Designing a minibinder against an SRPBCC family protein

The target, an SRPBCC family protein from Phyllobacteriaceae, has this sequence: MRTAIAHDRIEISALIAAPQDRVWRLLTDMDHIRVWWGDHVKLDARPGGTLREIWSDGGREVVTAGIVKQFVPPRLLSMSWADHDWPGDTQVRFSLDPIPAGTQLLLIHSGWSVHPAERTPALVDAHAQGWASHLERLARLAQEPITGHPDA

The starting binder, 89 residues long, has this sequence: SQNSPVTLEFLKERLAFLQESYKALKEEGVSADQAEELIEALENVSEYLSAKLEKAEDEGDEELIDGINQALEMIEKVIAVLEEIVANA

This is the structural model for those sequences.
């Protein structure tokens, strides 16, 4: 897994030893999202669907919200992304490309220039670390059976 | 993750993917950097399946034992091709 940070952009790439359709199901199905991303996440994976996270920042409730912008199964999912107190939206894009023996996953989180320049480095660093942790879990689950089965 | 049950359906899908992976690597190849990442990923799958094989053996589940062993053998073949790509880079 590789992470690159530029001024306005986070890029994370991972090679996953699994079929593209399996990786796509993990990205878009709530039974799987609850495992790799978390129980606090709701994603309606369709054109115009909503993303919502409810989480706590030092006792303060934070709501993160987004709208699905591009939805091209099994290869492209993009959404707007902002915390409730942000001055504007960022954009998150997941793309999947098949390669011999695997699937290339690329996450791009961009548009950080909506934030004041002095705040952007800390926000970008925190989100890059969070995404890397989530995507490491996703990559592992894509290569193993899924734990969301009723008997688990 | 280590507690996730292995099913015959999962093993069948995994084996088919590994067989197709072997063919695609022989025909198209990948870069040495891609091969290194795929080896690490497949070693993690092999470790996971080896742990599940031990449990299947303890339970006497002959169908799971056979399916896991076929997948592990195919993983070894795919890793060998990837190791050749790295070695020839």
């Amino acid at each position: 897994m590789r992470t690159a940070i530029a001024h306005d952009r986070i890029e994370i790439s991972a090679l996953i030893a699994a079929p593209q359709d399996r990786v796509w199901r993990l990205l878009t199905d709530m039974d799987h999202i609850r495992v790799w991303w978390g129980d606090h996440v709701k994603l309606d994976a369709r054109p115009g669907g909503t993303l919502r996270e409810i989480w706590s920042d030092g006792g303060r409730e934070v709501v993160t919200a987004g709208i699905v912008k591009q939805f091209v199964p099994p290869r492209l999912l993009s959404m707007s992304w902002a915390d409730h107190d942000w001055p504007g939206d960022t954009q998150v894009r997941f793309s999947l490309d098949p390669i011999p023996a695997g699937t290339q996953l690329l996450l791009i989180h961009s548009g950080w220039s909506v934030h004041p320049a002095e705040r952007t480095p800390a926000l970008v660093d925190a989100h890059a670390q969070g995404w890397a942790s989530h995507l490491e879990r996703l990559a592992r689950l894509a290569q193993e059976p899924i734990t969301g089965h009723p008997d688990a | 993750s280590q507690n996730s049950p292995v099913t015959l359906e999962f093993l069948k899908e995994r084996l088919a993917f590994l067989q197709e992976s072997y063919k695609a690597l022989k025909e198209e190849g990948v870069s040495a950097d891609q091969a290194e990442e795929l080896i690490e990923a497949l070693e993690n799958v092999s470790e996971y399946l080896s742990a599940k094989l031990e449990k299947a053996e303890d339970e006497g589940d002959e169908e799971l034992i056979d399916g896991i062993n076929q997948a592990l053998e195919m993983i070894e073949k795919v890793i060998a091709v990837l190791e050749e790509i790295v070695a020839n880079a």

The binder's first two helices lie across a largely nonpolar site, formed by target Leu15, the Ala17 to Pro19 loop, the loop bearing Pro100 and Ala101, and the stretch from Gln143 to Pro145. All structures and binding effects here come from computation, not experiment.

Mutations are always in the binder, and the residues they touch are the target's. Each variant is built on and compared with the reference, the best design so far.

We begin with glutamate in place of Ser21, which rests against target Ala101 from helix 1. Does this hold the target more firmly than the reference does?

Prediction: No, much less firmly. Glu21 hydrogen bonds to the Ala101 backbone and binder Ser4 meets target Thr147, but binder Leu25 loses Ala101. A long, charged side chain probably fits poorly beside this nonpolar loop.

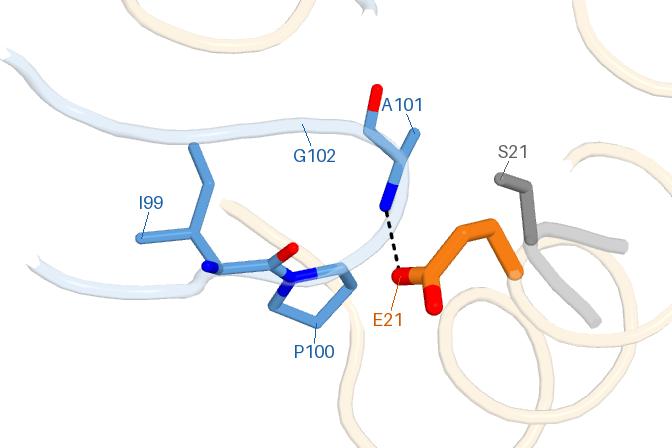
Glutamate in place of Ser21 near target Pro100 and Ala101, with the old side chain gray, the new one orange and target residues blue. Here and below, any dashes link polar atoms that lie close in one sampled model; the description keeps to bonds found in a majority of the models.

Leu38, on helix 2, lies against target Ala17 and Ala101. With tryptophan in place of Leu38, is binding increased, decreased or unchanged?

Prediction: Greatly decreased. The variant has no reliable modelled placement, so its contacts cannot be read. The indole may simply be too bulky.

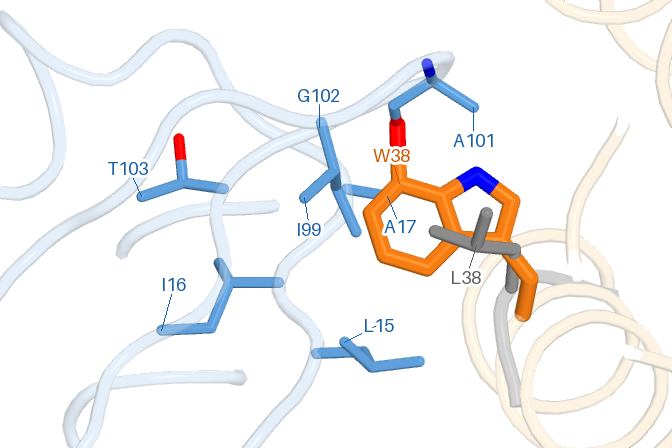
Tryptophan in place of Leu38, with target Leu15, Ala17, Ile99 and Ala101.

Leu25, on helix 1, touches target Pro100 and Ala101. Is methionine in place of Leu25 neutral for binding?

Prediction: No, it is strongly detrimental. Met25 keeps Pro100 but loses Ala101, while binder Leu38 picks up target Ile99. Leucine's branched tip seems to fit this loop in a way that greasiness alone cannot replace.

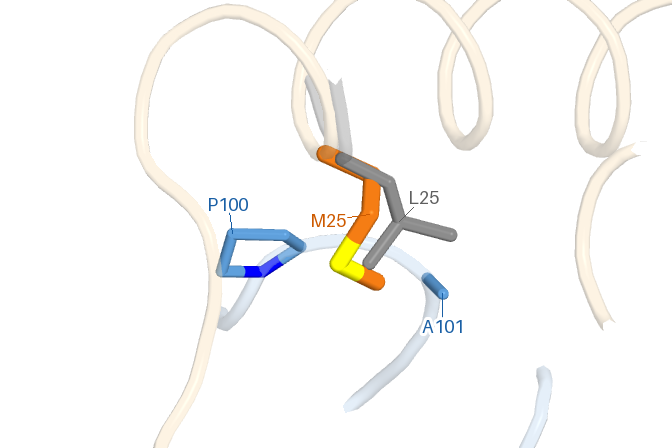
Methionine in place of Leu25, with target Pro100 and Ala101.

On helix 1, Arg14 hydrogen bonds to the backbones of target Ala17 and Gln143, and Phe17 covers target Ala17, Ala18, Pro19 and Ala101. Do lysine in place of Arg14 and glycine in place of Phe17 improve the fit?

Prediction: No, binding worsens sharply. Lys14 keeps only the bond to Gln143 and Gly17 makes no lasting contact, although binder Gln34 reaches target Ile99. Losing the ring plausibly uncovers nonpolar surface, and glycine can loosen a helix, but the two mutations cannot be judged separately.

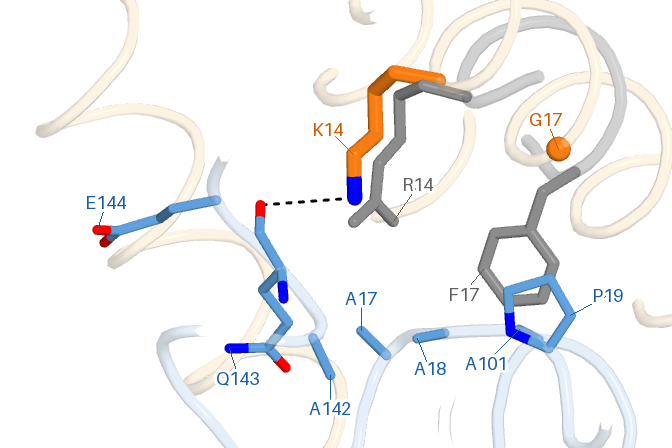
Lysine in place of Arg14 and glycine in place of Phe17, with target Ala17, Pro19, Ala101 and Gln143.

Return to Leu38, against target Ala17 and Ala101. Would you expect a firmer hold with tyrosine in place of Leu38?

Prediction: No, a much weaker one. Tyr38 keeps both partners, adds Leu15 and Ile99, and hydrogen bonds to the backbones of Pro100 and Gly102, while binder Leu42 loses Ala17. The richer contacts do not explain the result. As with tryptophan, a large ring may crowd the interface.

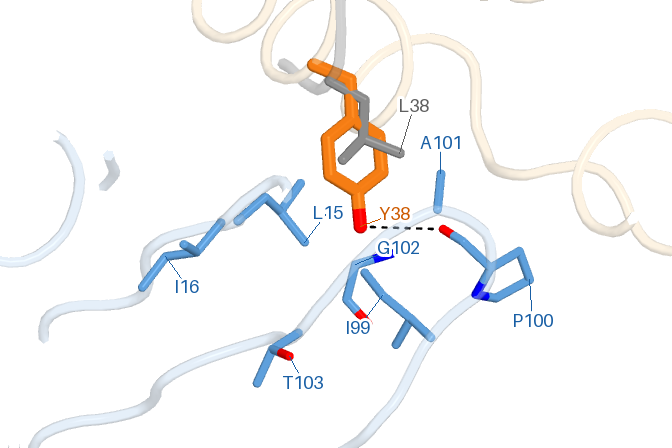
Tyrosine in place of Leu38, with target Leu15 and Ile99 through Gly102.

Phe17 spans target Ala17 to Pro19 and Ala101, while the binder's loop residue Gly29 grazes Pro100. How would you classify binding with methionine in place of Phe17 and asparagine in place of Gly29?

Prediction: Decreased. Met17 loses Ala101 and Asn29 makes no lasting contact. Binder Glu13, Arg14 and Ser21 gain contacts, but Phe10 loses target Glu144 and Leu25 loses Ala101. Either the missing ring or the loss of a flexible loop glycine could be responsible.

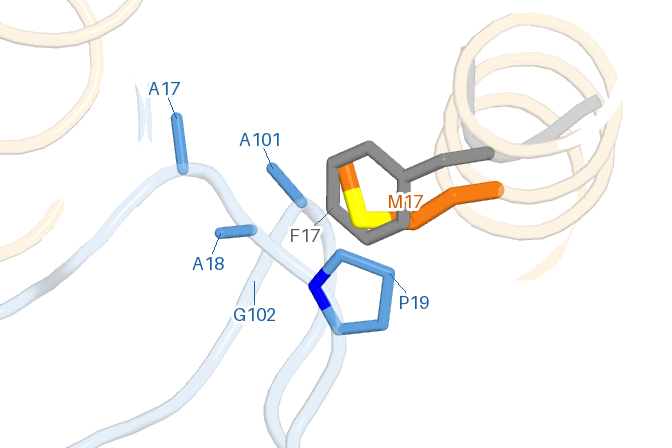
Methionine in place of Phe17, with target Ala17, Ala18, Pro19 and Ala101.

Glu28, on helix 1, touches target Pro100, and Tyr48, on helix 2, lies against Glu144 and Pro145. Are glutamine in place of Glu28 and valine in place of Tyr48 neutral together?

Prediction: Yes, roughly neutral. Gln28 still meets Pro100, and Val48 keeps Glu144 but gives up Pro145. Neither the charge at 28 nor the ring at 48 appears essential.

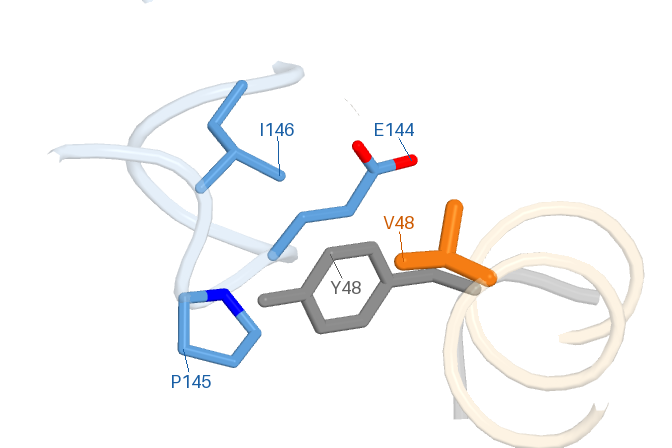
Valine in place of Tyr48, with target Glu144, Pro145 and Ile146.

Arg14 bonds to the backbones of target Ala17 and Gln143, and Ser21 touches Ala101. Do glutamate in place of Arg14 and glutamine in place of Ser21 improve complementarity?

Prediction: No, binding worsens. The binder shifts, its Glu13 and Glu14 form salt bridges with target Arg22, and Gln21 and Tyr48 bond to the backbones of Ala101 and Pro145, respectively. Yet the Arg14 bonds vanish, Phe10 loses Glu144 and Phe17 loses Ala101. The new polar contacts may not repay the disturbed packing.

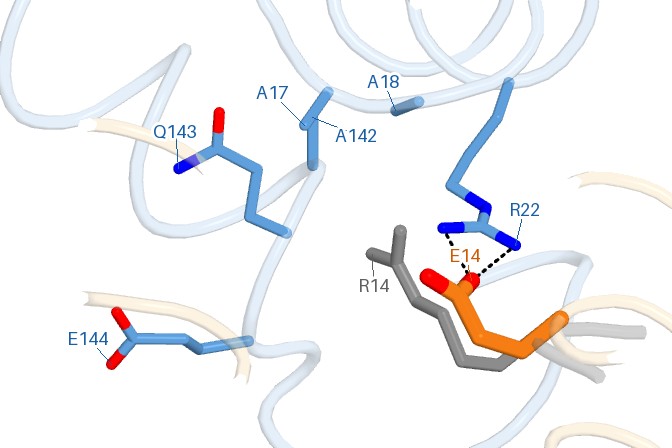
Glutamate in place of Arg14, with target Ala17, Arg22 and Gln143.

Glu28 touches target Pro100, while Glu63, on helix 3, has no lasting target contact. Is the target held more firmly with lysine in place of Glu28 and alanine in place of Glu63?

Prediction: No, about as firmly. Lys28 still touches Pro100, and Ala63 stays out of contact. Position 28 accepts negative, neutral and positive side chains, which suggests that their shared carbon stem makes the contact.

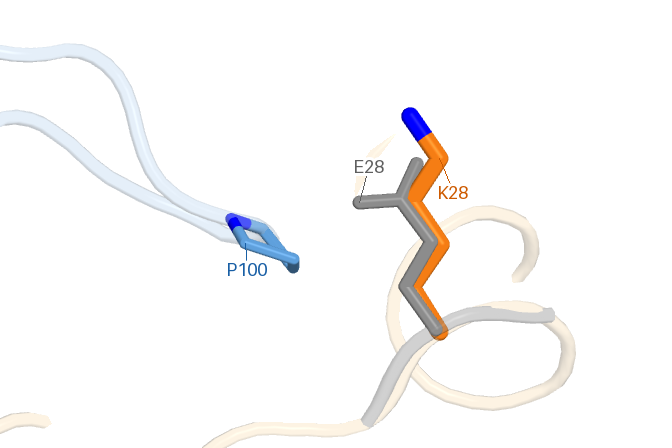
Lysine in place of Glu28, with target Pro100.

Ser1, at the binder's tip, brushes target Glu144, and Gln34, on helix 2, touches Leu15. Do lysine in place of Ser1 and methionine in place of Gln34 increase binding, decrease it or leave it unchanged?

Prediction: Essentially unchanged. Lys1 finds no stable partner, Met34 keeps Leu15, and binder Phe17 adds target Gly102. Position 34 may be too exposed to reward a greasier side chain.

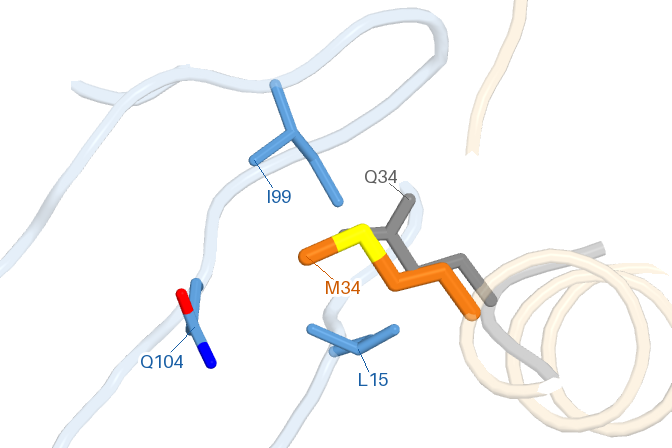
Methionine in place of Gln34, with target Leu15, Ile99 and Gln104.

Phe10, on helix 1, lies against target Glu144 and Pro145, and Glu37, on helix 2, touches Leu15. Is it neutral to put tryptophan in place of Phe10 and glutamine in place of Glu37?

Prediction: No, it is beneficial, and this variant becomes the reference. Trp10 keeps the same partners, Gln37 adds target Arg2, and binder Ser4 hydrogen bonds to Thr147. A broader ring may cover the proline better, and an uncharged amide may sit more easily beside Leu15, but neither mutation is tested alone.

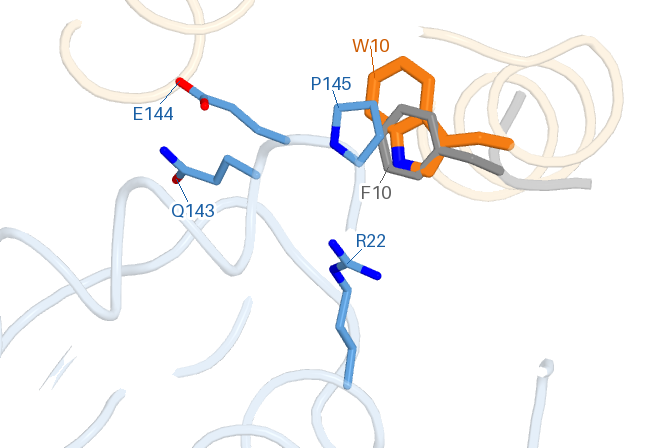
Tryptophan in place of Phe10, with target Gln143, Glu144 and Pro145.

Phe17 still covers target Ala17 to Pro19 and Ala101, and Tyr48 meets Glu144 and Pro145. Do leucine in place of Phe17 and phenylalanine in place of Tyr48 improve the fit?

Prediction: No, binding worsens. Phe48 keeps both partners, whereas Leu17 retains only Pro19. Since position 48 tolerated valine earlier, the reduced coverage at 17 is the likelier cause.

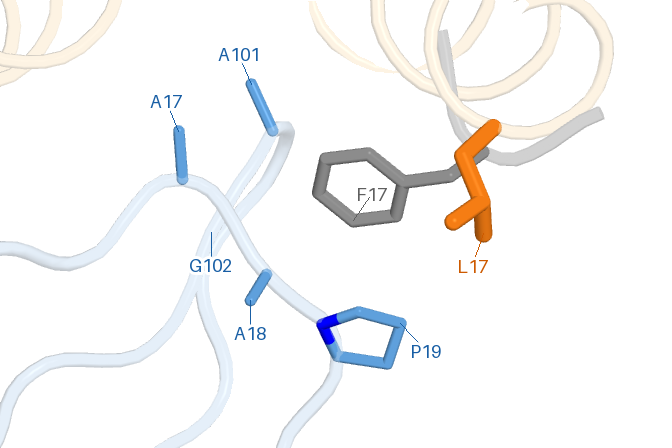
Leucine in place of Phe17, with target Ala17, Ala18, Pro19 and Ala101.

Leu42, on helix 2, touches target Ala17. Does tyrosine in place of Leu42 give a firmer hold than the reference has?

Prediction: Yes, a firmer one, and this becomes the reference, carrying Trp10 and Gln37 with it. Tyr42 contacts both Ala17 and Ala101 and hydrogen bonds to the Ala101 backbone. Binder Leu38 gains Leu15, while Phe17 gives up Ala101. There appears to be room here for a ring that bridges the two target loops and gives its hydroxyl a partner.

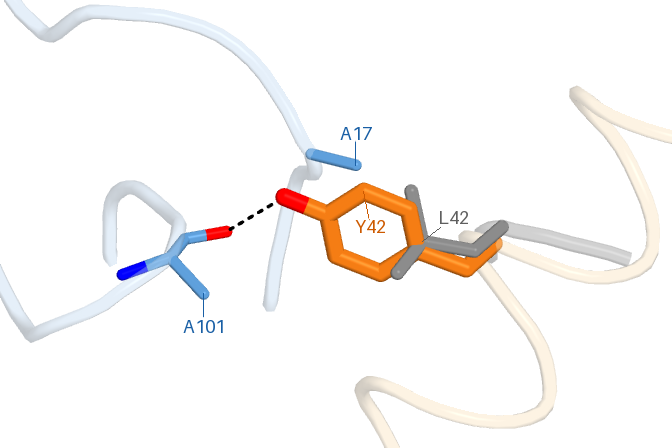
Tyrosine in place of Leu42, with target Ala17 and Ala101.

Ala51, on helix 2, has no lasting contact with the target. How would you classify the effect of serine in place of Ala51 on binding?

Prediction: About unchanged. Ser51 also stays clear of the target, so its hydroxyl presumably has little to offer the interface.

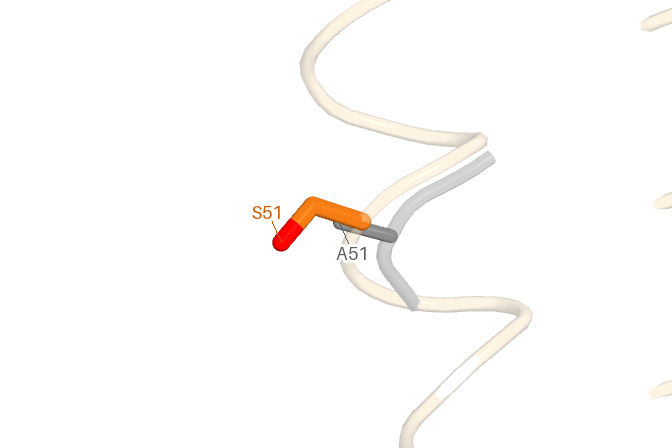
Serine in place of Ala51, with no target residue near enough to draw.

Leu25 sits against target Pro100 and Ala101, and Asn44, on helix 2, skims Arg140. Are arginine in place of Leu25 and aspartate in place of Asn44 a neutral pair?

Prediction: No, they are strongly detrimental. No dependable binding arrangement emerges. A long, charged side chain on the nonpolar loop is the likelier problem, given the methionine result at 25, though Asp44 may contribute.

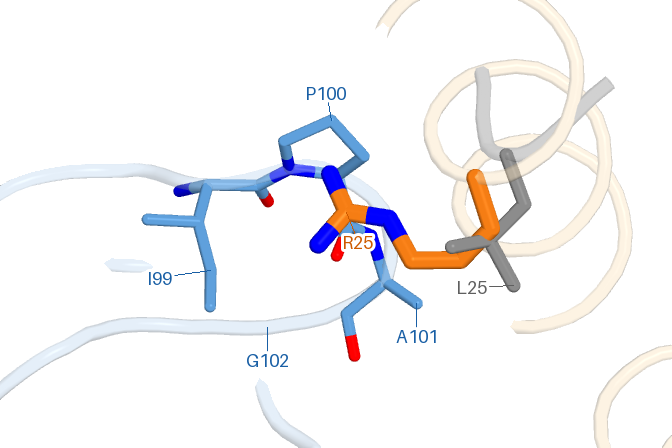
Arginine in place of Leu25, with the variant overlaid on the reference's pose near target Pro100 and Ala101.

In the current reference, Arg14 bonds to the backbone of target Ala17, and Ala41, on helix 2, lightly touches Leu15, Ala17 and Gln143. Do glutamine in place of Arg14 and glutamine in place of Ala41 improve complementarity?

Prediction: No, binding is about the same. Gln14 makes no lasting contact, but Gln41 hydrogen bonds to Gln143. Binder Gln37 gains a bond to the backbone of target Met1, and Ser4 loses its bond to Thr147. The gains may offset the losses, or Arg14 may matter little here.

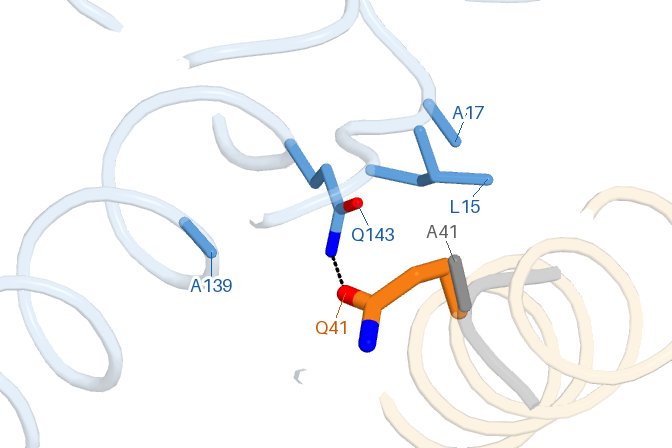
Glutamine in place of Ala41, with target Leu15, Ala17 and Gln143.

Leu25 touches target Pro100 and Ala101, and Val30, in the loop after helix 1, touches Pro100. Is the hold firmer with isoleucine in place of Leu25 and tyrosine in place of Val30?

Prediction: No, it is far weaker. Tyr30 touches Pro100 and bonds to its backbone, but Ile25 loses that proline. Binder Phe17 regains Ala101, while Leu38 loses it and Ser4 loses its bond to Thr147. Altered branching at 25, added bulk at 30, or both may spoil the fit around the loop.

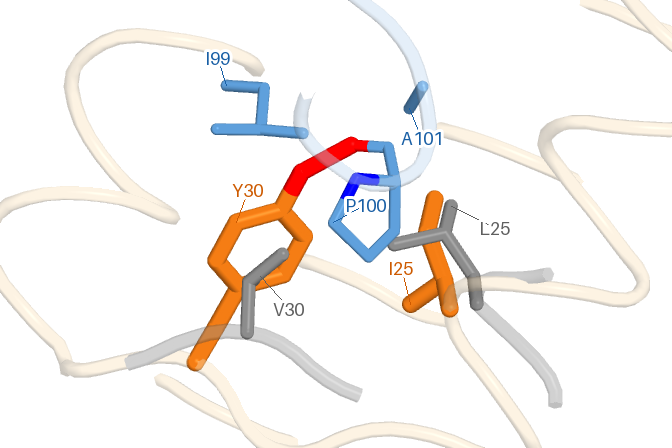
Tyrosine in place of Val30 and isoleucine in place of Leu25, with target Ile99, Pro100 and Ala101.

The best design overall carries Trp10, Gln37 and Tyr42. It is predicted to bind better than the starting binder, with a confidently modelled interface, and has this sequence: SQNSPVTLEWLKERLAFLQESYKALKEEGVSADQAEQLIEAYENVSEYLSAKLEKAEDEGDEELIDGINQALEMIEKVIAVLEEIVANA

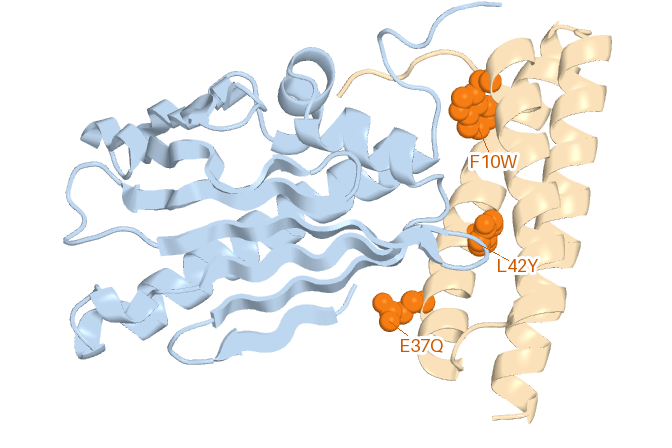
The final complex, with the target pale blue, the binder pale orange and the side chains that differ from the start as orange spheres.

The predictions favor close nonpolar packing around target Pro100 and Ala101, with a small serine at binder position 21 and leucines at 25 and 38. They favor phenylalanine at 17 over target Ala17 to Pro19, and tyrosine at 42, whose ring and hydroxyl both find partners. Tryptophan at 10, against Glu144 and Pro145, and glutamine at 37, beside Arg2 and Leu15, are favored as a pair. Positions 28, 34, 48 and 51 look tolerant, and Arg14 seems replaceable, at least by glutamine alongside Gln41.

The predictions argue against large rings at 38, long polar side chains at 21, and the replacements tried for Leu25 and Phe17. On this target, an extra hydrogen bond or salt bridge is not expected to make up for a poorer fit.